The target is a C-type lectin domain of mouse macrophage mannose receptor 1.

Target sequence: KTSMCFKLYAKGKHEKKTWFESRDFCKAIGGELASIKSKDEQQVIWRLITSSGSYHELFWLGLTYGSPSEGFTWSDGSPVSYENWAYGEPNNYQNVEYCGELKGDPGMSWNDINCEHLNNWICQ

Starting minibinder: MSENAAAIRLLDGAVFELPDDADPERYTRATLVELFELEDETLFIFEDEDGDSWAAVFDLDDLSPRERAVAEALRRAAERNPDVRIVRR

Folding the sequences together gives this model.
């Protein structure tokens, strides 16, 4: 297999981005918002979070809502197969939650949230 | 960020040049801060000049000759520099 790279952007309040801004940032540097497609990839990102001291931070992933028939998809165009949604998620709270974030805790769980929230993000 | 980790170049001690994803003719400097060994992979974690962290992951069973050379250079830099944290599982 080939090597892969992930880059973590844990920022102060004024440097956080919406999901769309984060996606565009990753694309502008030649990448994508990160997907987590296996437990192995989850472990890598977990280590990056711990090594950077970013415990308990929230990060945009490439999770976005495709259509009623597709549900959530990765912004790189691939389907979501491996899932680590937090209990009860995705719940589309108030019908405005169409993007997915990662909680940087040992559980590495995902939550759907309004795409306009300002968050840290991860590129791959 | 989807760039090939084989493009990483050693500058001095634990400092490396990484290709700039937005401009392949430019390089960004980063410091190796951790080597993390897993069963089938080795993870190298860097901090760039902006303080952002990134990881290069090498699958030990499937490396090109260039990737292997880069991974070996990174491991040696980690072993020679006491500021680089080395972790095994």
């Amino acid at each position: 297999k080939t090597s892969m790279c992930f880059k973590l952007y844990a920022k102060g309040k004024h440097e956080k981005k919406t999901w769309f801004e984060s996606r565009d940032f990753c694309k502008a540097i030649g990448g994508e918002l990160a997907s987590i497609k296996s437990k192995d990839e989850q472990q890598v990102i977990w280590r990056l979070i711990t090594s950077s001291g970013s415990y308990h931070e929230l990060f945009w992933l490439g999770l976005t809502y495709g259509s009623p028939s597709e549900g959530f998809t990765w912004s790189d165009g691939s389907p979501v197969s491996y899932e680590n949604w937090a209990y009860g998620e995705p719940n589309n709270y108030q019908n405005v939650e169409y993007c997915g974030e990662l909680k940087g805790d040992p559980g590495m769980s995902w939550n759907d949230i309004n795409c306009e929230h300002l968050n840290n993000w991860i590129c791959q | 960020m989807s760039e090939n980790a084989a493009a990483i170049r050693l500058l001095d001690g634990a400092v490396f040049e990484l290709p700039d994803d937005a401009d392949p003719e430019r390089y960004t400097r980063a410091t190796l801060v951790e080597l993390f060994e897993l069963e089938d992979e080795t993870l190298f974690i860097f901090e760039d000049e902006d303080g952002d962290s990134w990881a290069a992951v090498f699958d030990l069973d499937d490396l090109s000759p260039r990737e292997r050379a880069v991974a070996e250079a990174l491991r040696r830099a980690a072993e020679r520099n006491p500021d680089v944290r080395i972790v095994r599982r």

Every structure and binding effect described here was predicted by computation rather than measured.

The first step combined Ser2→Gln + Ile45→Ser + Val87→Ala + Arg89→Lys. The binder's Ile45, on strand 4, had packed against the target's Arg47, Leu48 and Ser51, while the other three only grazed the target. Predicted binding was weaker, so the starting design remained the incumbent, the best design so far. The variant could not be placed reliably on the target. Trading a hydrophobic contact for a small polar serine seemed the likeliest cause, though the mutations were not separated.

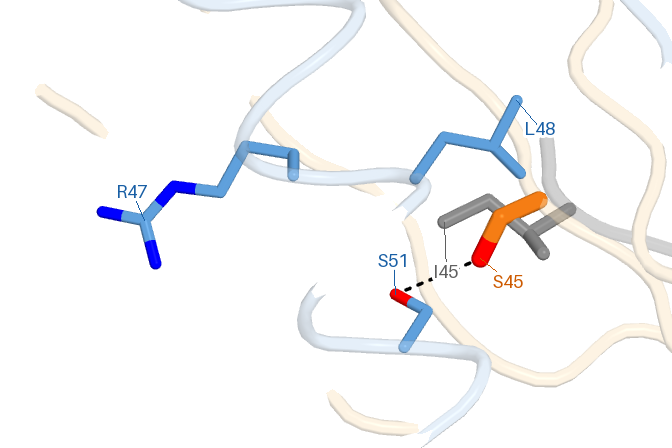
The binder's Ile45→Ser, with the old side chain in gray, the new one in orange, and target residues Arg47, Leu48 and Ser51 in blue. In every panel, a dashed line is a polar contact in that particular model; the text counts only contacts that most of the models share.

Next came Glu67→Asp + Arg89→Tyr. Glu67, on the binder's helix, had hydrogen-bonded to the backbone and side chain of target Ser3, and the terminal Arg89 had brushed target Gln43. The pair ranked worse, with no dependable bound structure. The shorter aspartate may have fallen short of Ser3, but the tyrosine could also have contributed.

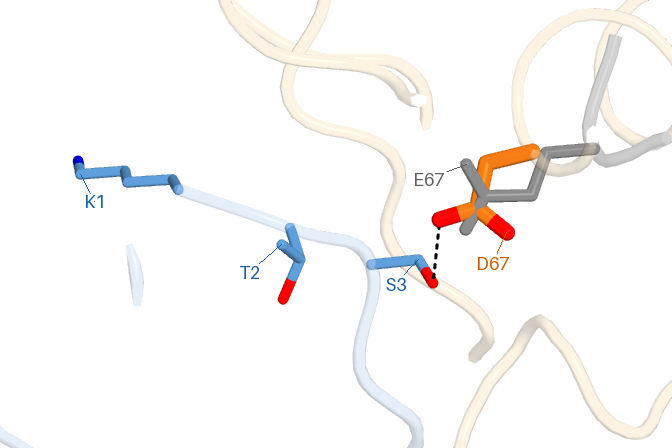
Glu67→Asp beside target Lys1, Thr2 and Ser3.

Phe36→Tyr added a hydroxyl to a strand 3 ring that rested against target Arg47. Computed binding went down. Tyrosine kept the same contact, so the contacts did not explain the loss.

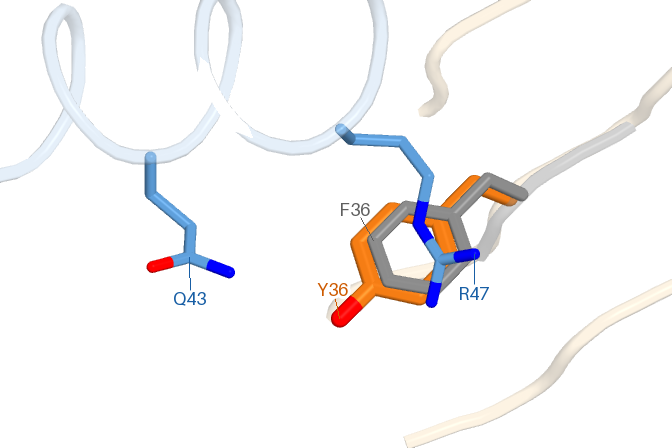
Phe36→Tyr with target Gln43 and Arg47.

Asp62→Glu lengthened an acidic loop residue that lay against target Lys1 and hydrogen-bonded to its backbone. Predicted binding was essentially unchanged, and the incumbent stayed. Glutamate made both contacts too, suggesting that the loop could absorb an extra methylene without profiting from it.

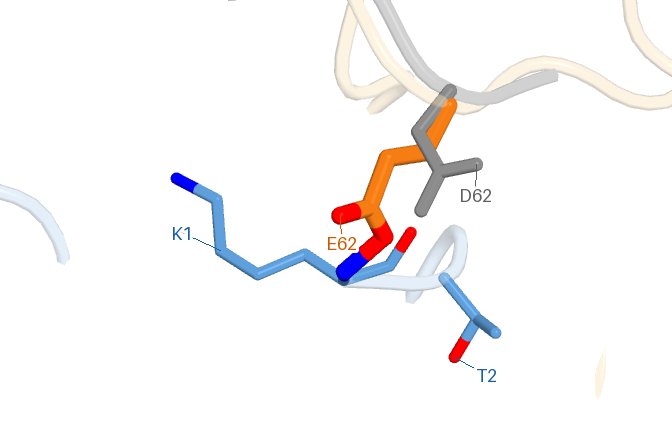
Asp62→Glu near target Lys1 and Thr2.

Ala55→Gln altered strand 5, where the alanine paired backbone to backbone with target Phe6 and touched target Leu48. The calculation strongly disfavored it, and no reliable complex emerged. There was probably room for a methyl group but not a long polar side chain, which could have pried the paired strands apart.

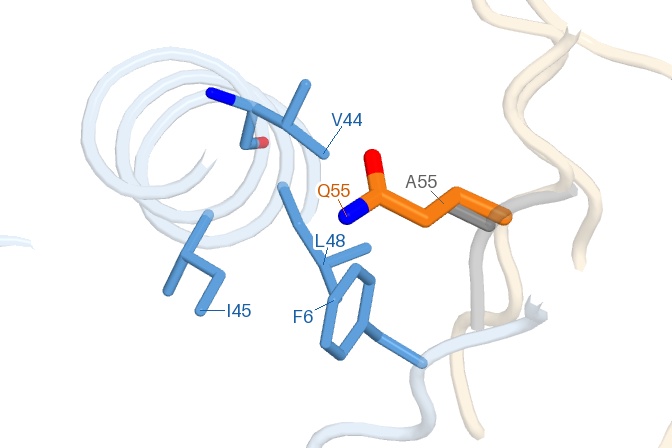
Ala55→Gln among the target's Phe6, Val44, Ile45 and Leu48.

The following step was Met1→Leu + Ala5→Gly + Ala22→Ser + Glu34→Pro. The binder's Met1 had nestled among target Phe6, Lys7, Ile29, Cys123 and Gln124, and its Ala5 had made a backbone hydrogen bond to target Ser3. Glu34, on strand 3, had formed a salt bridge with target Arg47 and a hydrogen bond with Ser51, while the binder's loop residue Ala22 had no lasting contact. This design ranked far worse and had no trustworthy placement. Proline may have distorted the strand, although any of the four could have shared the blame.

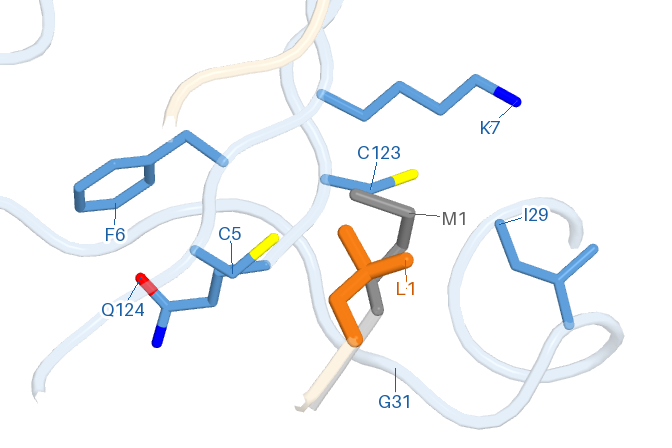
Met1→Leu with target Cys5, Phe6, Lys7, Ile29, Gly31, Cys123 and Gln124.

Asp21→His + Ser53→Glu + Ala56→Leu + Leu63→Gln changed both loops and strand 5. On the strand, Ser53 had paired with the backbone of target Leu8, and Ala56 had skimmed target Met4 and Cys5. In the binder's loops, Asp21 had just reached target Ile29, and Leu63 had no regular partner. By the model, the variant was far less likely to bind, and its position on the target was uncertain. Larger side chains might have disturbed the strand pairing, but no single mutation was isolated.

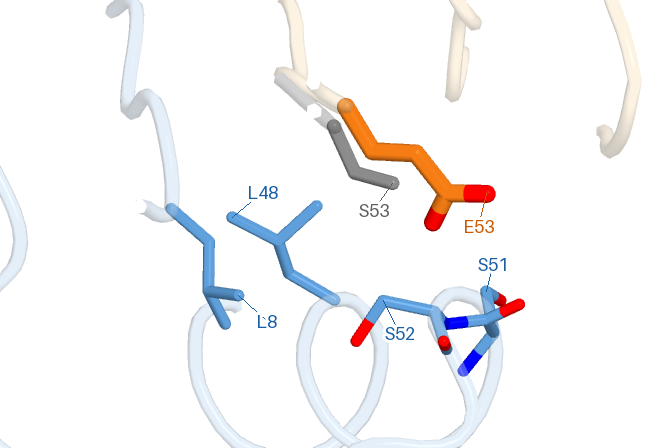
Ser53→Glu alongside target Leu8, Leu48, Ser51 and Ser52.

Phe36→Gln + Val57→Tyr replaced the ring on target Arg47 and a strand 5 valine that paired with the backbone of target Met4 and packed against Met4 and Val44. Predicted binding was weaker. Both new residues kept the old contacts, and the glutamine added a hydrogen bond to target Ser51. Other contacts appeared, including a salt bridge from binder Glu41 to target Arg47, but binder Trp54 lost touch with target Cys5. The additions perhaps failed to compensate for a poorer hydrophobic fit.

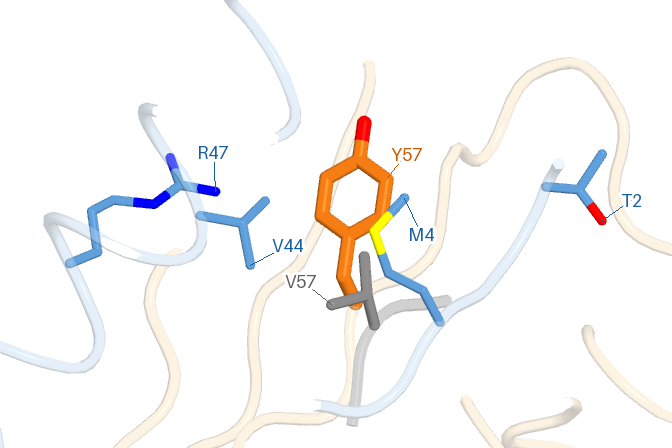
Val57→Tyr with target Thr2, Met4, Val44 and Arg47.

Ala5→Leu + Glu34→Val revisited the loop alanine bonded to target Ser3 and the glutamate that engaged target Arg47 and Ser51. Computed binding went up, and this became the incumbent. Leu5 now packed against target Ser3, while Val34 only grazed target Ser51. The salt bridge was gone, but binder Leu38 settled against target Arg47. Target Ser3 also gained a hydrogen bond from the backbone of binder Asp59 and lost one from Glu67. Added nonpolar packing or valine's preference for strands could have accounted for the gain.

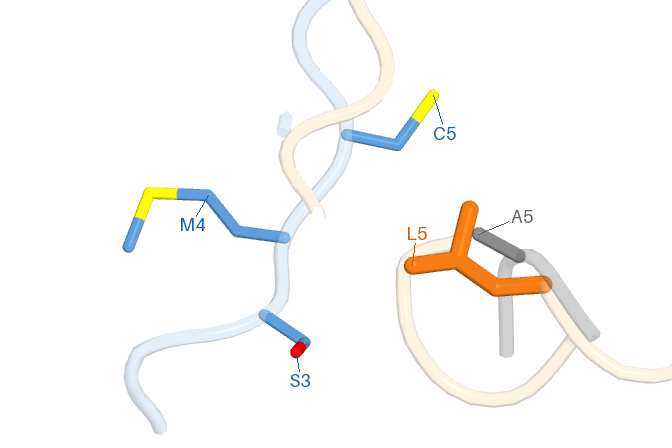
Ala5→Leu next to target Ser3, Met4 and Cys5.

Ala69→Glu put a charge on the binder's helix, at a position with no persistent target contact. It ranked about level with the new incumbent and was not kept. The glutamate found no partner on the target either.

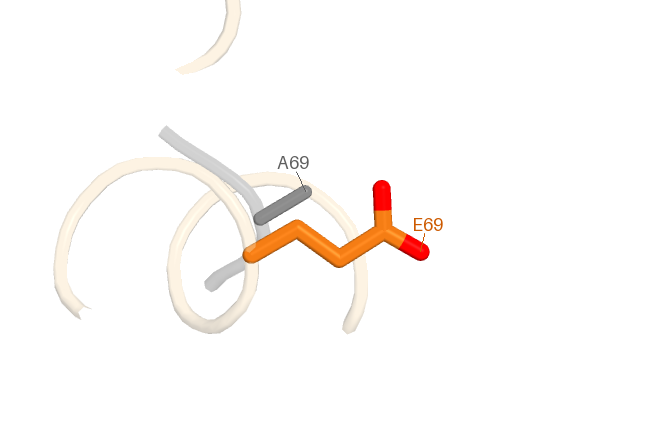
Ala69→Glu, with no target residue close enough to draw.

Ala56→Ile enlarged a strand 5 residue that lightly touched target Met4. The calculation favored it, and it was carried forward. Isoleucine brushed both Met4 and Cys5 of the target, while binder Asp59 lost its backbone bond to target Ser3. Such light contact explained little, but a β-branched side chain may have steadied the pairing strand. The leucine tried here earlier lacked that branching, though it had come with three other mutations.

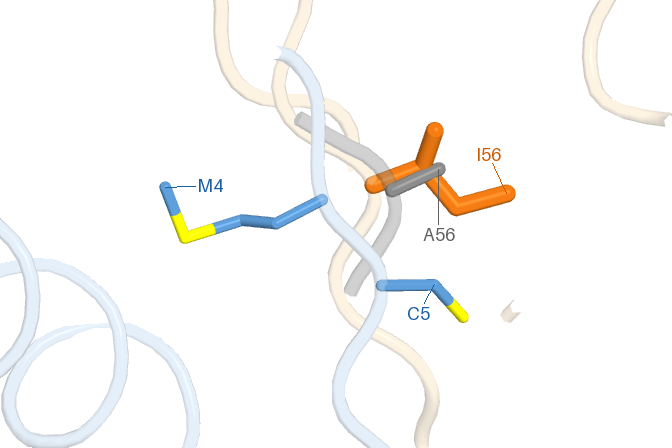
Ala56→Ile beside target Met4 and Cys5.

Ala69→Glu was then tried on the design carrying Ile56, where the alanine still made no lasting target contact. Predicted binding was stronger, and the mutation joined the incumbent. Glu69 did not engage the target, so the contacts offered no explanation. Any indirect benefit, perhaps through overall charge, apparently depended on the surrounding sequence, or the difference reflected variability in the calculation.

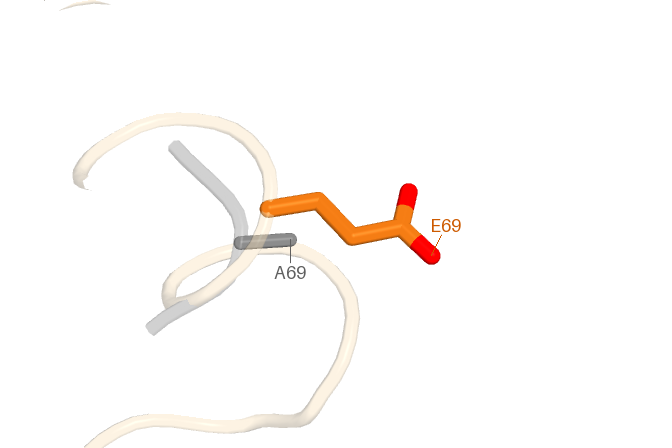
Ala69→Glu on the binder, with no target residue within drawing range.

Met1→Tyr swapped the binder's flexible first side chain, then lying against target Cys5 and Lys7, for an aromatic one. Computed binding fell sharply, and methionine stayed. Tyrosine held no steady contact, although binder Asp48 gained a salt bridge to target Lys7. The rigid ring probably could not follow a surface to which methionine had molded itself.

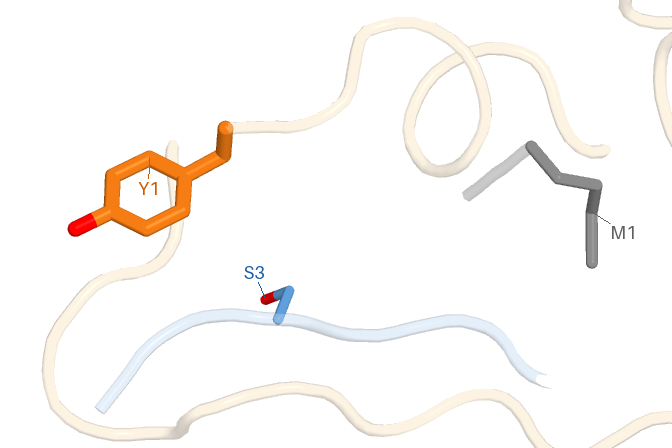
Met1→Tyr with target Ser3, the old binder superimposed on the new pose.

Ala22→Glu changed a loop alanine that by now packed against target Ile29. The design ranked far worse. Glutamate scarcely reached Ile29, and new contacts from binder Asp48 and Asp52 to target Lys7 did not rescue it. A longer, charged side chain seemed a poor match for this close hydrophobic contact.

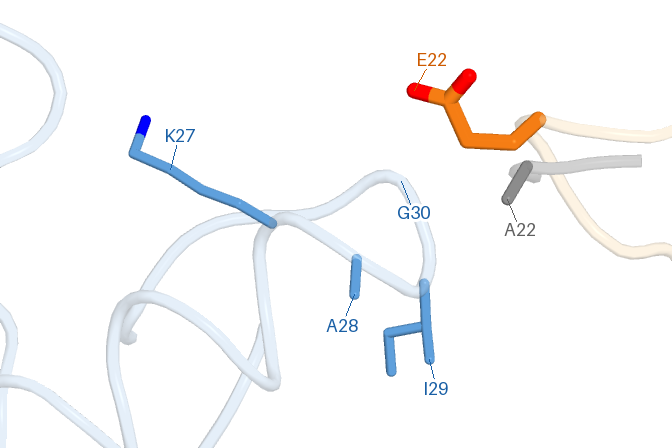
Ala22→Glu near target Lys27, Ala28, Ile29 and Gly30.

Ala22→Val replaced the same methyl group on target Ile29 with a branched nonpolar side chain. It was disfavored by the calculation, though less severely than glutamate. Valine had no stable target contact, and binder Val57 lost a backbone hydrogen bond to target Ser3, while contacts with target Lys1 and Lys7 were gained. Together, the two substitutions suggested that small size mattered here as well as nonpolar character.

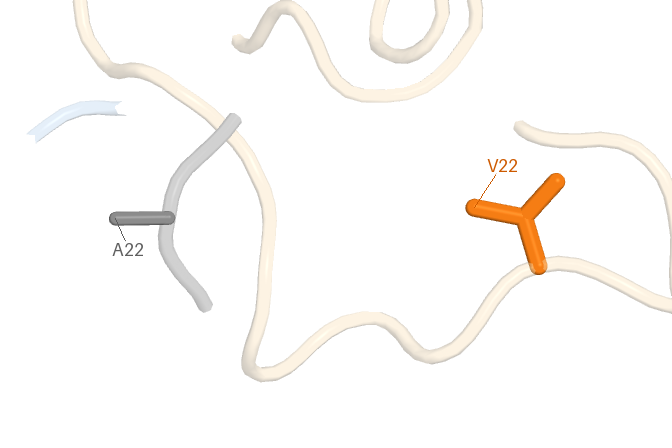
Ala22→Val, with the old binder overlaid on the new pose and no target residue near enough to show.

Leu11→Val + Thr28→Val + Asp61→Asn + Arg89→Gln involved strand 1, strand 3, a loop and the binder's C-terminus. The first three residues had no consistent target contact, while Arg89 sat near the likewise positive target Arg47. By the model, this design was more likely to bind, and it became the incumbent. Gln89 lightly touched target Arg47, and the other three stayed out of contact. Binder Val57 lost its backbone bond to target Ser3, and binder Asp59 its contact with target Thr2. Relief of charge repulsion was a plausible reason for the gain, but the valines might also have stabilized their strands.

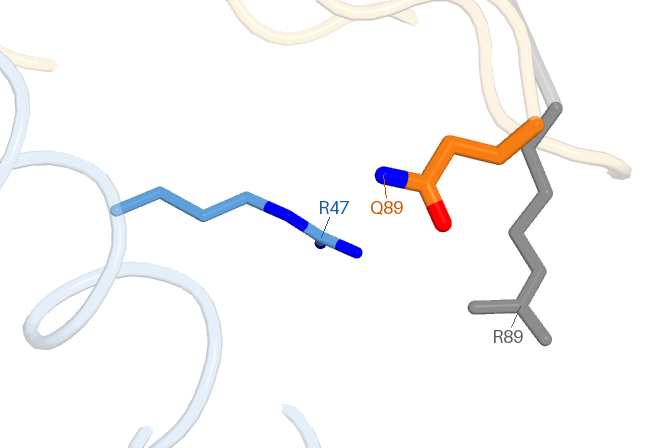
Arg89→Gln with target Arg47.

That design was the best overall, with a confidently modelled interface and far stronger predicted binding than the start. It carried Ala5→Leu + Leu11→Val + Thr28→Val + Glu34→Val + Ala56→Ile + Asp61→Asn + Ala69→Glu + Arg89→Gln.

Final minibinder: MSENLAAIRLVDGAVFELPDDADPERYVRATLVVLFELEDETLFIFEDEDGDSWAIVFDLNDLSPREREVAEALRRAAERNPDVRIVRQ

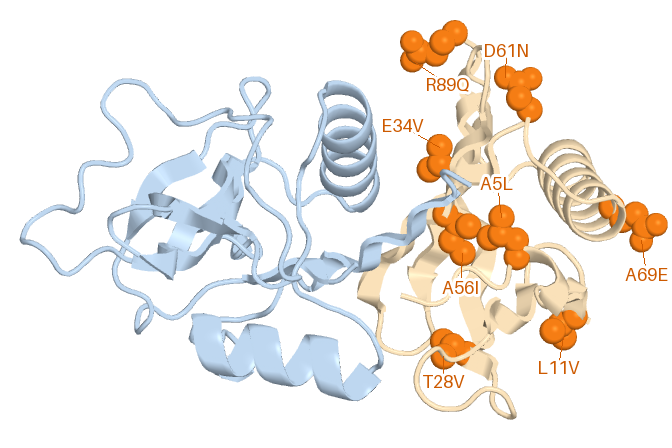
The final complex, with the target in pale blue, the binder in pale orange and side chains that differ from the start as orange spheres.

Against this target, the predictions favored a binder built around strand pairing, with Ser53, Ala55 and Val57 bonded to the backbones of target Leu8, Phe6 and Met4. On that strand they preferred a tiny side chain at 55 and β-branched isoleucine at 56. Nonpolar binder residues Phe36, Leu38, Leu43 and Ile45 covered the target helix from Val44 to Ser51, a flexible Met1 fitted against target Cys5 and Lys7, and a small Ala22 met target Ile29. The binder's acidic Asp21, Asp52 and Glu67 formed salt bridges with target Lys7, Lys11 and Lys1, respectively.

The predictions disfavored the larger side chains tried at binder positions 22 and 55, tyrosine at 1 or 36, and possibly positive charge near target Arg47. A salt bridge to that arginine was dispensable, and new polar contacts elsewhere did not make up for losing the close fit of the binder's Met1 or Ala22.